# A minibinder on a STAS/SEC14 domain, mutant by mutant

Let us begin with the starting design, a 65-residue minibinder that laid the face of a three-stranded sheet against its target, a STAS/SEC14 domain-containing protein from Bacteroidota. Every structure here was predicted, and every verdict on binding was drawn from those predictions, with nothing measured.

The target, possibly one domain of the full protein: MEVTIDDQDGVIMRRFSGEVCFEDMIESWNRLLTSYPNLKQYKGILTNFLEADIKHEDNNLNGIVEFLKGYLDQLKDLKIAIVMDTPMVTNTIIVGQRVKSLQIKPFSTVEAALQWIEN

The starting binder: MLEKLEKLKEKLKEKAKKKLKNKDISEVYAEIVELDGEYIIVIAIELKNGTIEGYIITEDKLLNQ

In silico complex, binder last:
Amino acid sequence: MEVTIDDQDGVIMRRFSGEVCFEDMIESWNRLLTSYPNLKQYKGILTNFLEADIKHEDNNLNGIVEFLKGYLDQLKDLKIAIVMDTPMVTNTIIVGQRVKSLQIKPFSTVEAALQWIEN
Amino acid sequence: MLEKLEKLKEKLKEKAKKKLKNKDISEVYAEIVELDGEYIIVIAIELKNGTIEGYIITEDKLLNQ
């Protein structure tokens, strides 16, 4: 599993490749929050899973929801786009409904996600 | 119960497609998910531009159908 985190034009980009589990997702969030202590300067965060193999049955939805709830003040003004293949979007939709104070949306293309973040 | 949920899932997929017939729909997906001891149905509608609209139907609403 590899994850890269960088930013361009006010959007933080988090890209995964390979096999991704729950612990990988949390670790990358912690790395992002450490690397970007002032999120107010940014428009959004784009997470790209298009080259990732997410292990659905091993994912801990409640754990992801509780993690995000711990950072609501830091994340509340950001658009958080998740780019993934459409059959895989169920968990993202559930998380978005469980943490409605955040703006979390799935997209099937990077282009659609960027357009949402910019507008 | 699961068979009844599968029939309801398919009905809700078709209802969602009709609701959005004026939009450029690429695909409609639906899944029955067990979450926190209850069943929900999650519907994802992909538009051709790459946006996805999601809907969740909770167990309380499902059991009163």

From the binder's first strand, Y29 rested on the target's T86 and P87, and E31 hydrogen-bonded to T90. The binder's V33, L35, I40, V42 and I56 gathered around I94 on a target helix, while its D36 formed a salt bridge with R98. Further along, the binder's E46, G50, T51 and I52 met the target's P106 to S108 stretch.

A script chose the substitutions, all in the binder, and each mutant was built on the running best and compared with it.

## 1. Positions 42 and 52

We started with V to H at position 42 and I to Q at position 52. V42 had packed against the target's T90, I93 and I94, and I52 against its V89, P106, F107 and S108.

By the model, this mutant was much less likely to bind. No reliable pose emerged, so there were no new contacts to read. Both substitutions brought polar groups to largely greasy surfaces, and either could have been responsible.

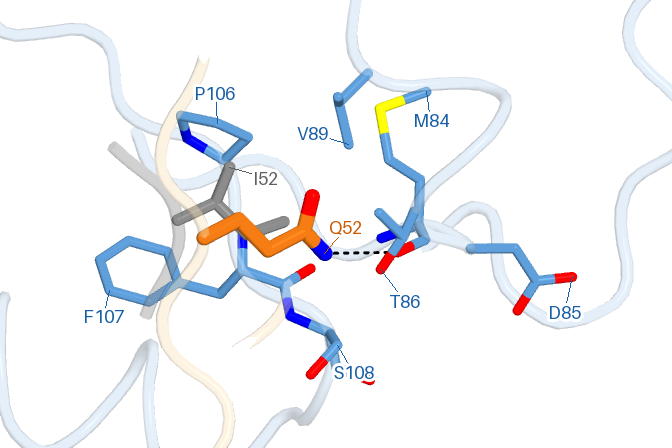
I to Q at position 52 near the target's V89, P106, F107 and S108, with the old side chain gray, the new one orange and target residues blue. Throughout, dashed lines are the polar contacts of just the one model drawn; only those that persist from model to model count as bonds in the text.

## 2. Positions 44 and 54

Next came A to Q at position 44 and G to S at position 54. Both original residues had only grazed the target's I93, and A44 its V89 too.

The predicted chance of binding fell steeply. Q44 packed on the target's V89 and I93 and hydrogen-bonded to T90, and S54 met I93, but the binder's I40, V42 and I56 all lost I94. The added bulk may have propped the sheet away from the helix.

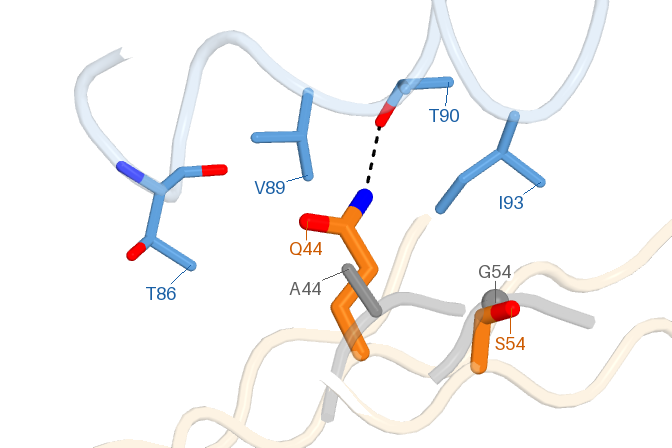
A to Q at position 44 and G to S at position 54, with the target's T86, V89, T90 and I93.

## 3. Positions 43 and 52

This mutant combined I to V at position 43 with I to E at position 52. I43 had just brushed the target's I93, while I52 lay against V89 and P106 to S108.

The model judged binding far less likely and could not place the binder with confidence. I would suspect the cost of burying a charge at position 52, although the two substitutions were not separated.

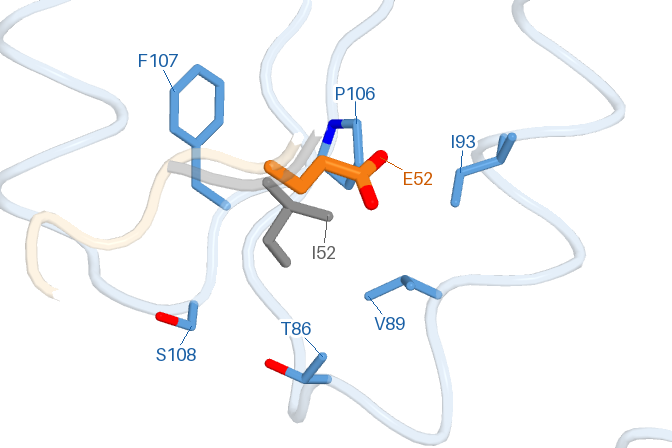
I to E at position 52, with the mutant laid onto the earlier design's pose, near the target's V89, P106 and F107.

## 4. Positions 42 and 52

Here we had V to I at position 42, which faced the target's T90, I93 and I94, and I to H at position 52, beside its P106 and F107.

Binding became much less likely in the model, again without a dependable pose. Isoleucine kept position 42 hydrophobic, so the common thread with the earlier mutants was a polar residue at 52. Crowding at 42 could not be excluded, though.

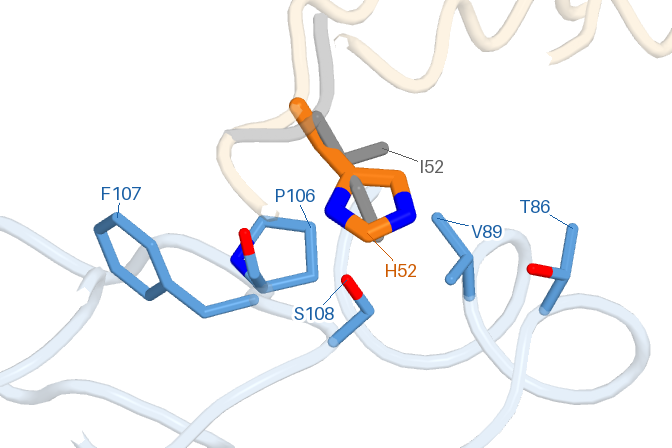
I to H at position 52, with the target's V89, P106, F107 and S108.

## 5. Positions 31 and 55

The substitutions were E to N at position 31 and Y to V at position 55. E31 had hydrogen-bonded to the target's T90, and Y55 had scarcely reached its I93.

By the model, the mutant was about as likely to bind. N31 kept the hydrogen bond, and V55 made no lasting contact, so apparently little of importance had changed. The starting design remained the running best.

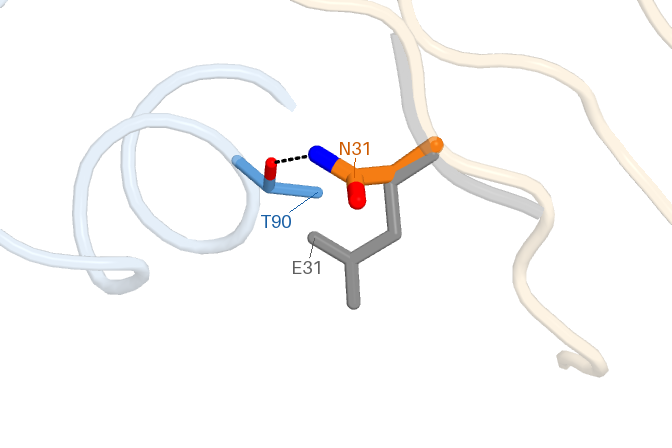
E to N at position 31, beside the target's T90.

## 6. Positions 27 and 33

Then came E to Q at position 27, which had no steady target contact, and V to I at position 33, which packed on the target's I94.

This mutant was more likely to bind, by the model, and became the running best. Q27 stayed clear of the target, and I33 still met I94. The binder's Y29 gained packing on V89 and a hydrogen bond to the backbone of D85, while E31 lost its bond to T90. An extra methyl group may have improved the fit against I94, though removing a charge could also have helped.

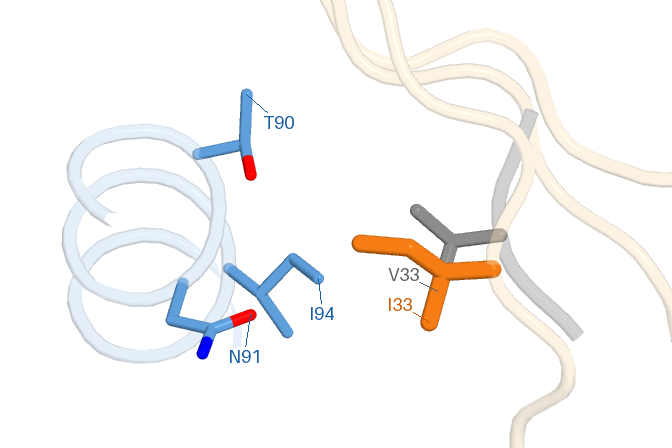
V to I at position 33, with the target's T90, N91 and I94.

## 7. Positions 40 and 46

Now consider I to L at position 40 and E to I at position 46. I40 had leaned on the target's I94, and E46 had packed against and hydrogen-bonded to its S108.

The model rated binding more likely, and both substitutions joined the running best. L40 kept I94, and I46 packed on the target's D85. The binder's L35 picked up N62, while Y29 and I52 let go of V89. Removing a negative charge near the acidic D85 was one plausible benefit, but the credit belonged to the pair.

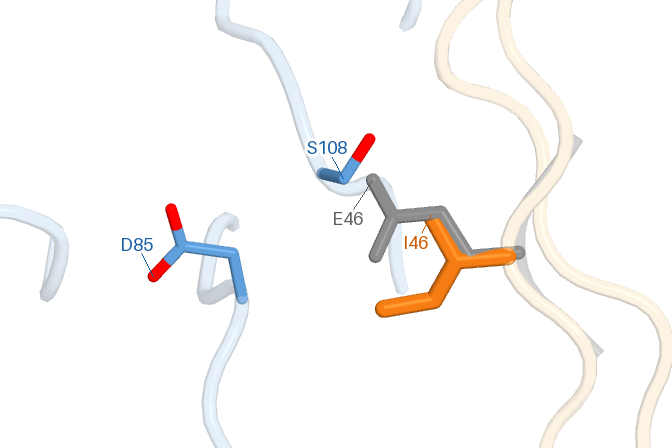
E to I at position 46, with the target's D85 and S108.

## 8. Positions 29 and 42

This mutant carried Y to F at position 29 and V to N at position 42. Y29 had covered the target's T86 and P87 and bonded to the D85 backbone. V42 had sat on T90, I93 and I94.

It came out far less likely to bind in the model. F29 packed on the target's D85, T86 and P87 but had no hydroxyl for the hydrogen bond. N42 bonded to the T90 backbone and touched T90 and I94, but lost I93. The new bond seemingly could not make up for what was given away.

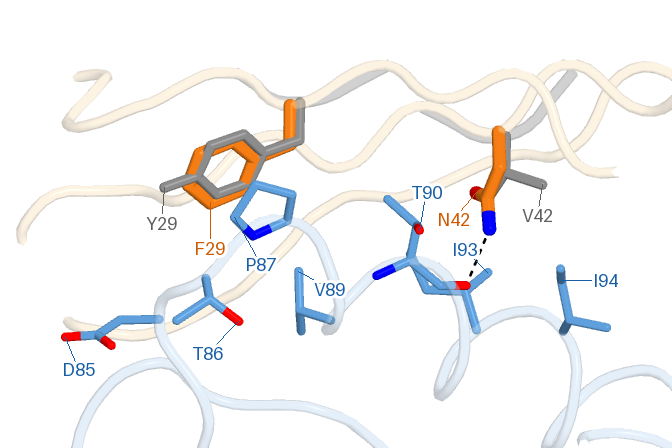
Y to F at position 29 and V to N at position 42, with the target's D85, P87, T90, I93 and I94.

## 9. Positions 29 and 33

Next we had Y to L at position 29, over the target's D85 to P87 stretch, and I to V at position 33, against its I94.

The modelled likelihood of binding dropped. L29 held only the target's P87. V33 still touched I94, but the binder's L40 lost I94 and L35 lost N62. Both substitutions shrank side chains, probably leaving the interface less well filled.

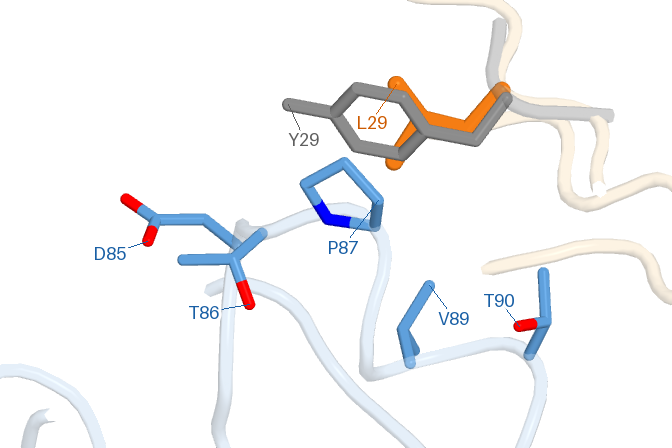
Y to L at position 29, with the target's D85, T86 and P87.

## 10. Positions 29 and 42

Y to N at position 29 came with V to Q at position 42. The tyrosine had spanned the target's D85 to P87, and the valine had met its T90, I93 and I94.

By the model, binding was much less likely. N29 bonded to the target's T86 backbone and Q42 to T90, but the packing of these positions on P87, I93 and I94 disappeared. The binder's I52 regained V89, while L35 and L40 lost their partners. Hydrogen bonds looked a poor exchange for hydrophobic cover.

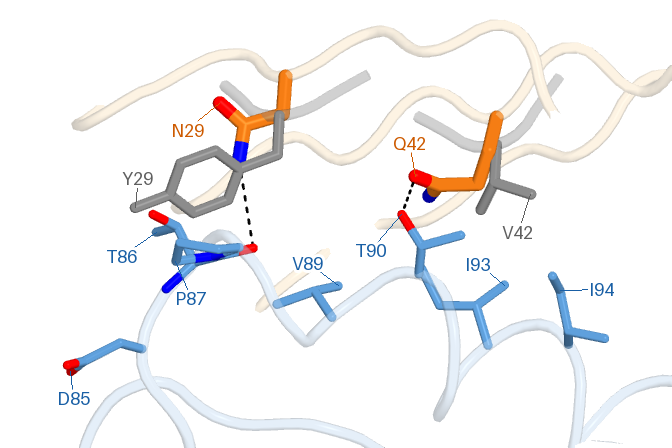
Y to N at position 29 and V to Q at position 42, with the target's T86, P87, T90, I93 and I94.

## 11. Positions 38 and 46

Here the substitutions were E to L at position 38 and I to F at position 46. E38 had lightly touched the target's R98, and I46 had packed on its D85.

The model found this mutant less likely to bind. L38 made no steady contact, while F46 reached the target's T86, V89 and S108. The binder's Y29 and E31 gained contacts with T90 and L35 moved from N62 to L61, but Y29 lost its bond to D85. The ring may have displaced that bond, or the charge near R98 may have been missed.

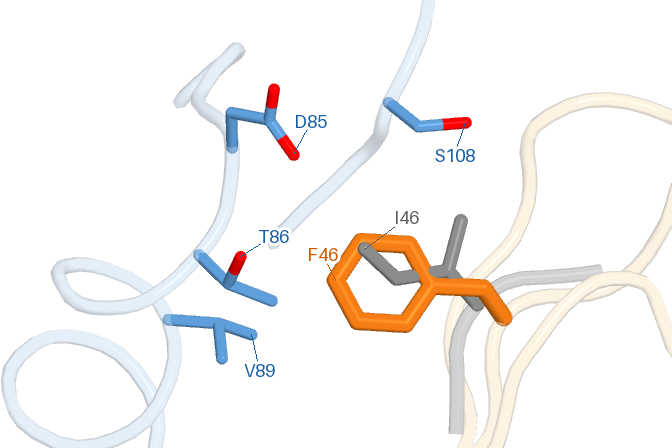
I to F at position 46, with the target's D85, T86, V89 and S108.

## 12. Positions 26 and 51

We then had S to A at position 26, which made no stable target contact, and T to I at position 51, which packed on the target's F107.

The predicted chance of binding hardly moved, and the running best stood. A26 remained out of contact, I51 only skimmed the target's F107 and A112, and the binder's I52 regained V89. Extra hydrophobicity at this edge seemed to buy nothing.

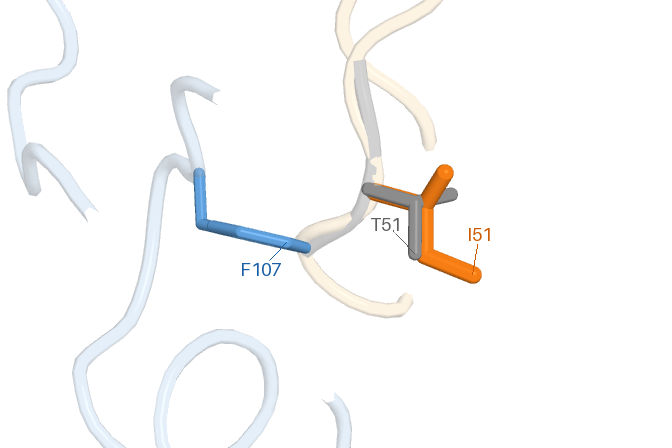
T to I at position 51, beside the target's F107.

## 13. Positions 29 and 50

This mutant paired Y to V at position 29, on the target's D85 to P87 stretch, with G to N at position 50. The glycine had made a backbone-to-backbone hydrogen bond with the target's S108.

Binding was judged far less likely by the model. N50 kept that bond, added another to S108 and packed on T109, but V29 touched only T86. The binder's Q27 and I46 also reached T86, while L40 lost I94 and I52 lost S108. Losing the tyrosine was a likely cause, although position 50 may also have needed glycine's backbone freedom.

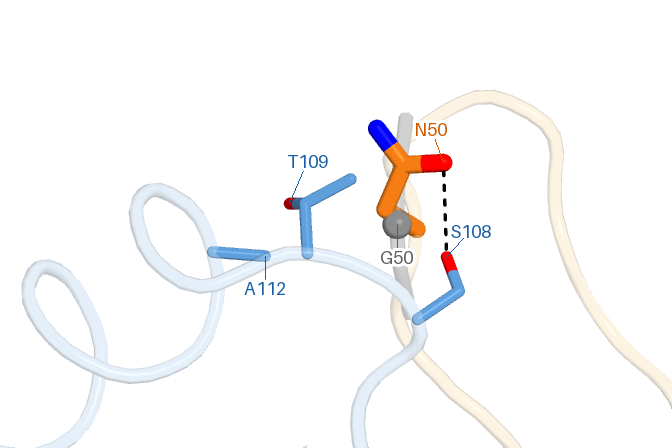
G to N at position 50, with the target's S108, T109 and A112.

## 14. Positions 36 and 54

Next were D to E at position 36 and G to Q at position 54. D36 had bridged to the target's R98 and, in the running best, hydrogen-bonded to N62. G54 had barely met I93.

The mutant was less likely to bind, according to the model. E36 kept the salt bridge but not the bond to N62, and Q54 packed on I93. The binder's L35, L40 and I52 lost N62, I94 and S108, respectively. As with serine, a side chain at 54 came with lost packing on I94, which suggested a shortage of room.

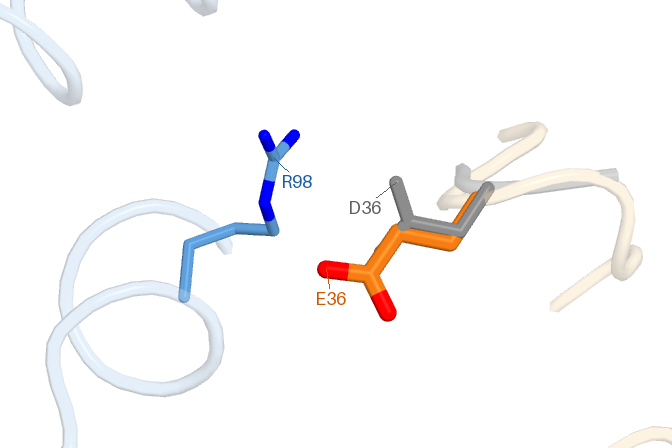
D to E at position 36, with the old binder laid onto the new pose, beside the target's R98.

## 15. Positions 31 and 40

Here E to S at position 31 accompanied L to Y at position 40. E31 had rested on the target's T90, and L40 on its I94.

By the model, binding was about equally likely, so neither was kept. S31 packed on and bonded to T90, and Y40 kept I94 while hydrogen-bonding to R98. The binder's I33 gained T90, and L35 gained L61 and I94. The contacts did not explain why these additions brought no advantage.

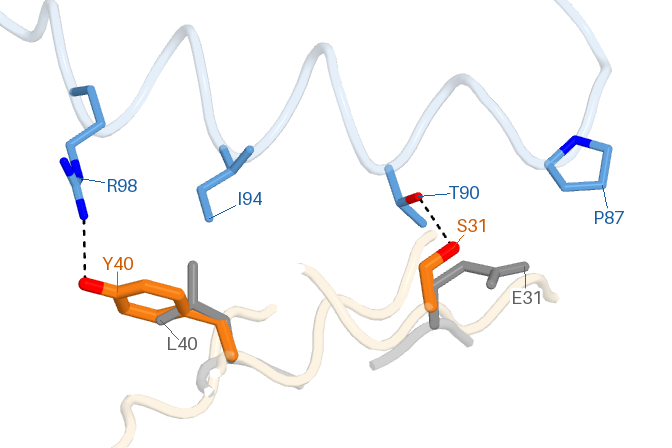
E to S at position 31 and L to Y at position 40, with the target's T90, I94 and R98.

## 16. Positions 22 and 31

This mutant had N to G at position 22, a loop residue with no steady target contact, and E to D at position 31, against the target's T90.

The model saw essentially no change in the likelihood of binding. G22 stayed away from the target, and the shorter D31 only brushed T90, which suggested that this contact mattered little.

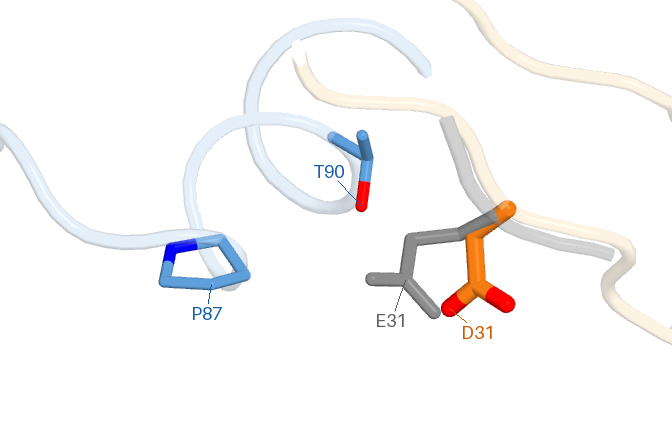
E to D at position 31, with the target's P87 and T90.

## What the target wanted

The overall best was mutant 7, which carried Q27, I33, L40 and I46. By the model, it was far more likely to bind than the starting design, and its interface was predicted with confidence.

Its sequence: MLEKLEKLKEKLKEKAKKKLKNKDISQVYAEIIELDGEYLIVIAIILKNGTIEGYIITEDKLLNQ

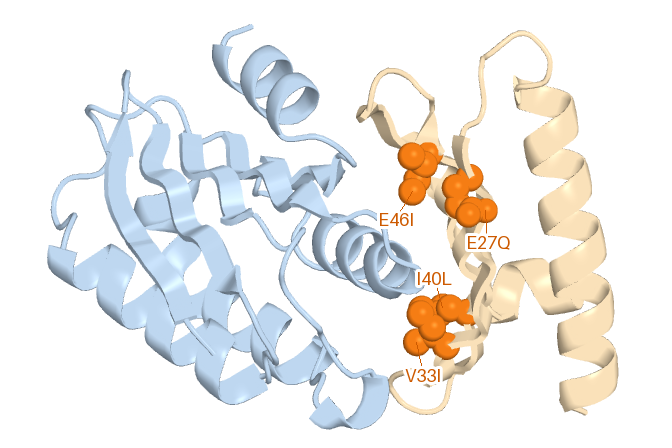
The final complex, with the target pale blue, the binder pale orange and the side chains that differ from the start as orange spheres.

So what should you take away? Substitutions always came in pairs, so each preference is an inference. The predictions favored hydrophobic cover for the target's I93 and I94, supplied by the binder's I33, L40, V42 and I56, with tyrosine tolerated at 40. They favored I52 against the target's P106 and F107, and Y29 lying over T86 and P87 while bonding to the D85 backbone. Every mutant that replaced Y29, V42 or I52 fared worse.

Around that core, the predictions favored a short acidic D36 for the target's R98 and N62, isoleucine over glutamate or phenylalanine at 46, and small residues at 44, 50 and 54. Position 31 accepted each polar residue tried. They argued against polar side chains at 42 and 52, against bulk where the sheet lay close to the helix, and against trading hydrophobic packing for new hydrogen bonds.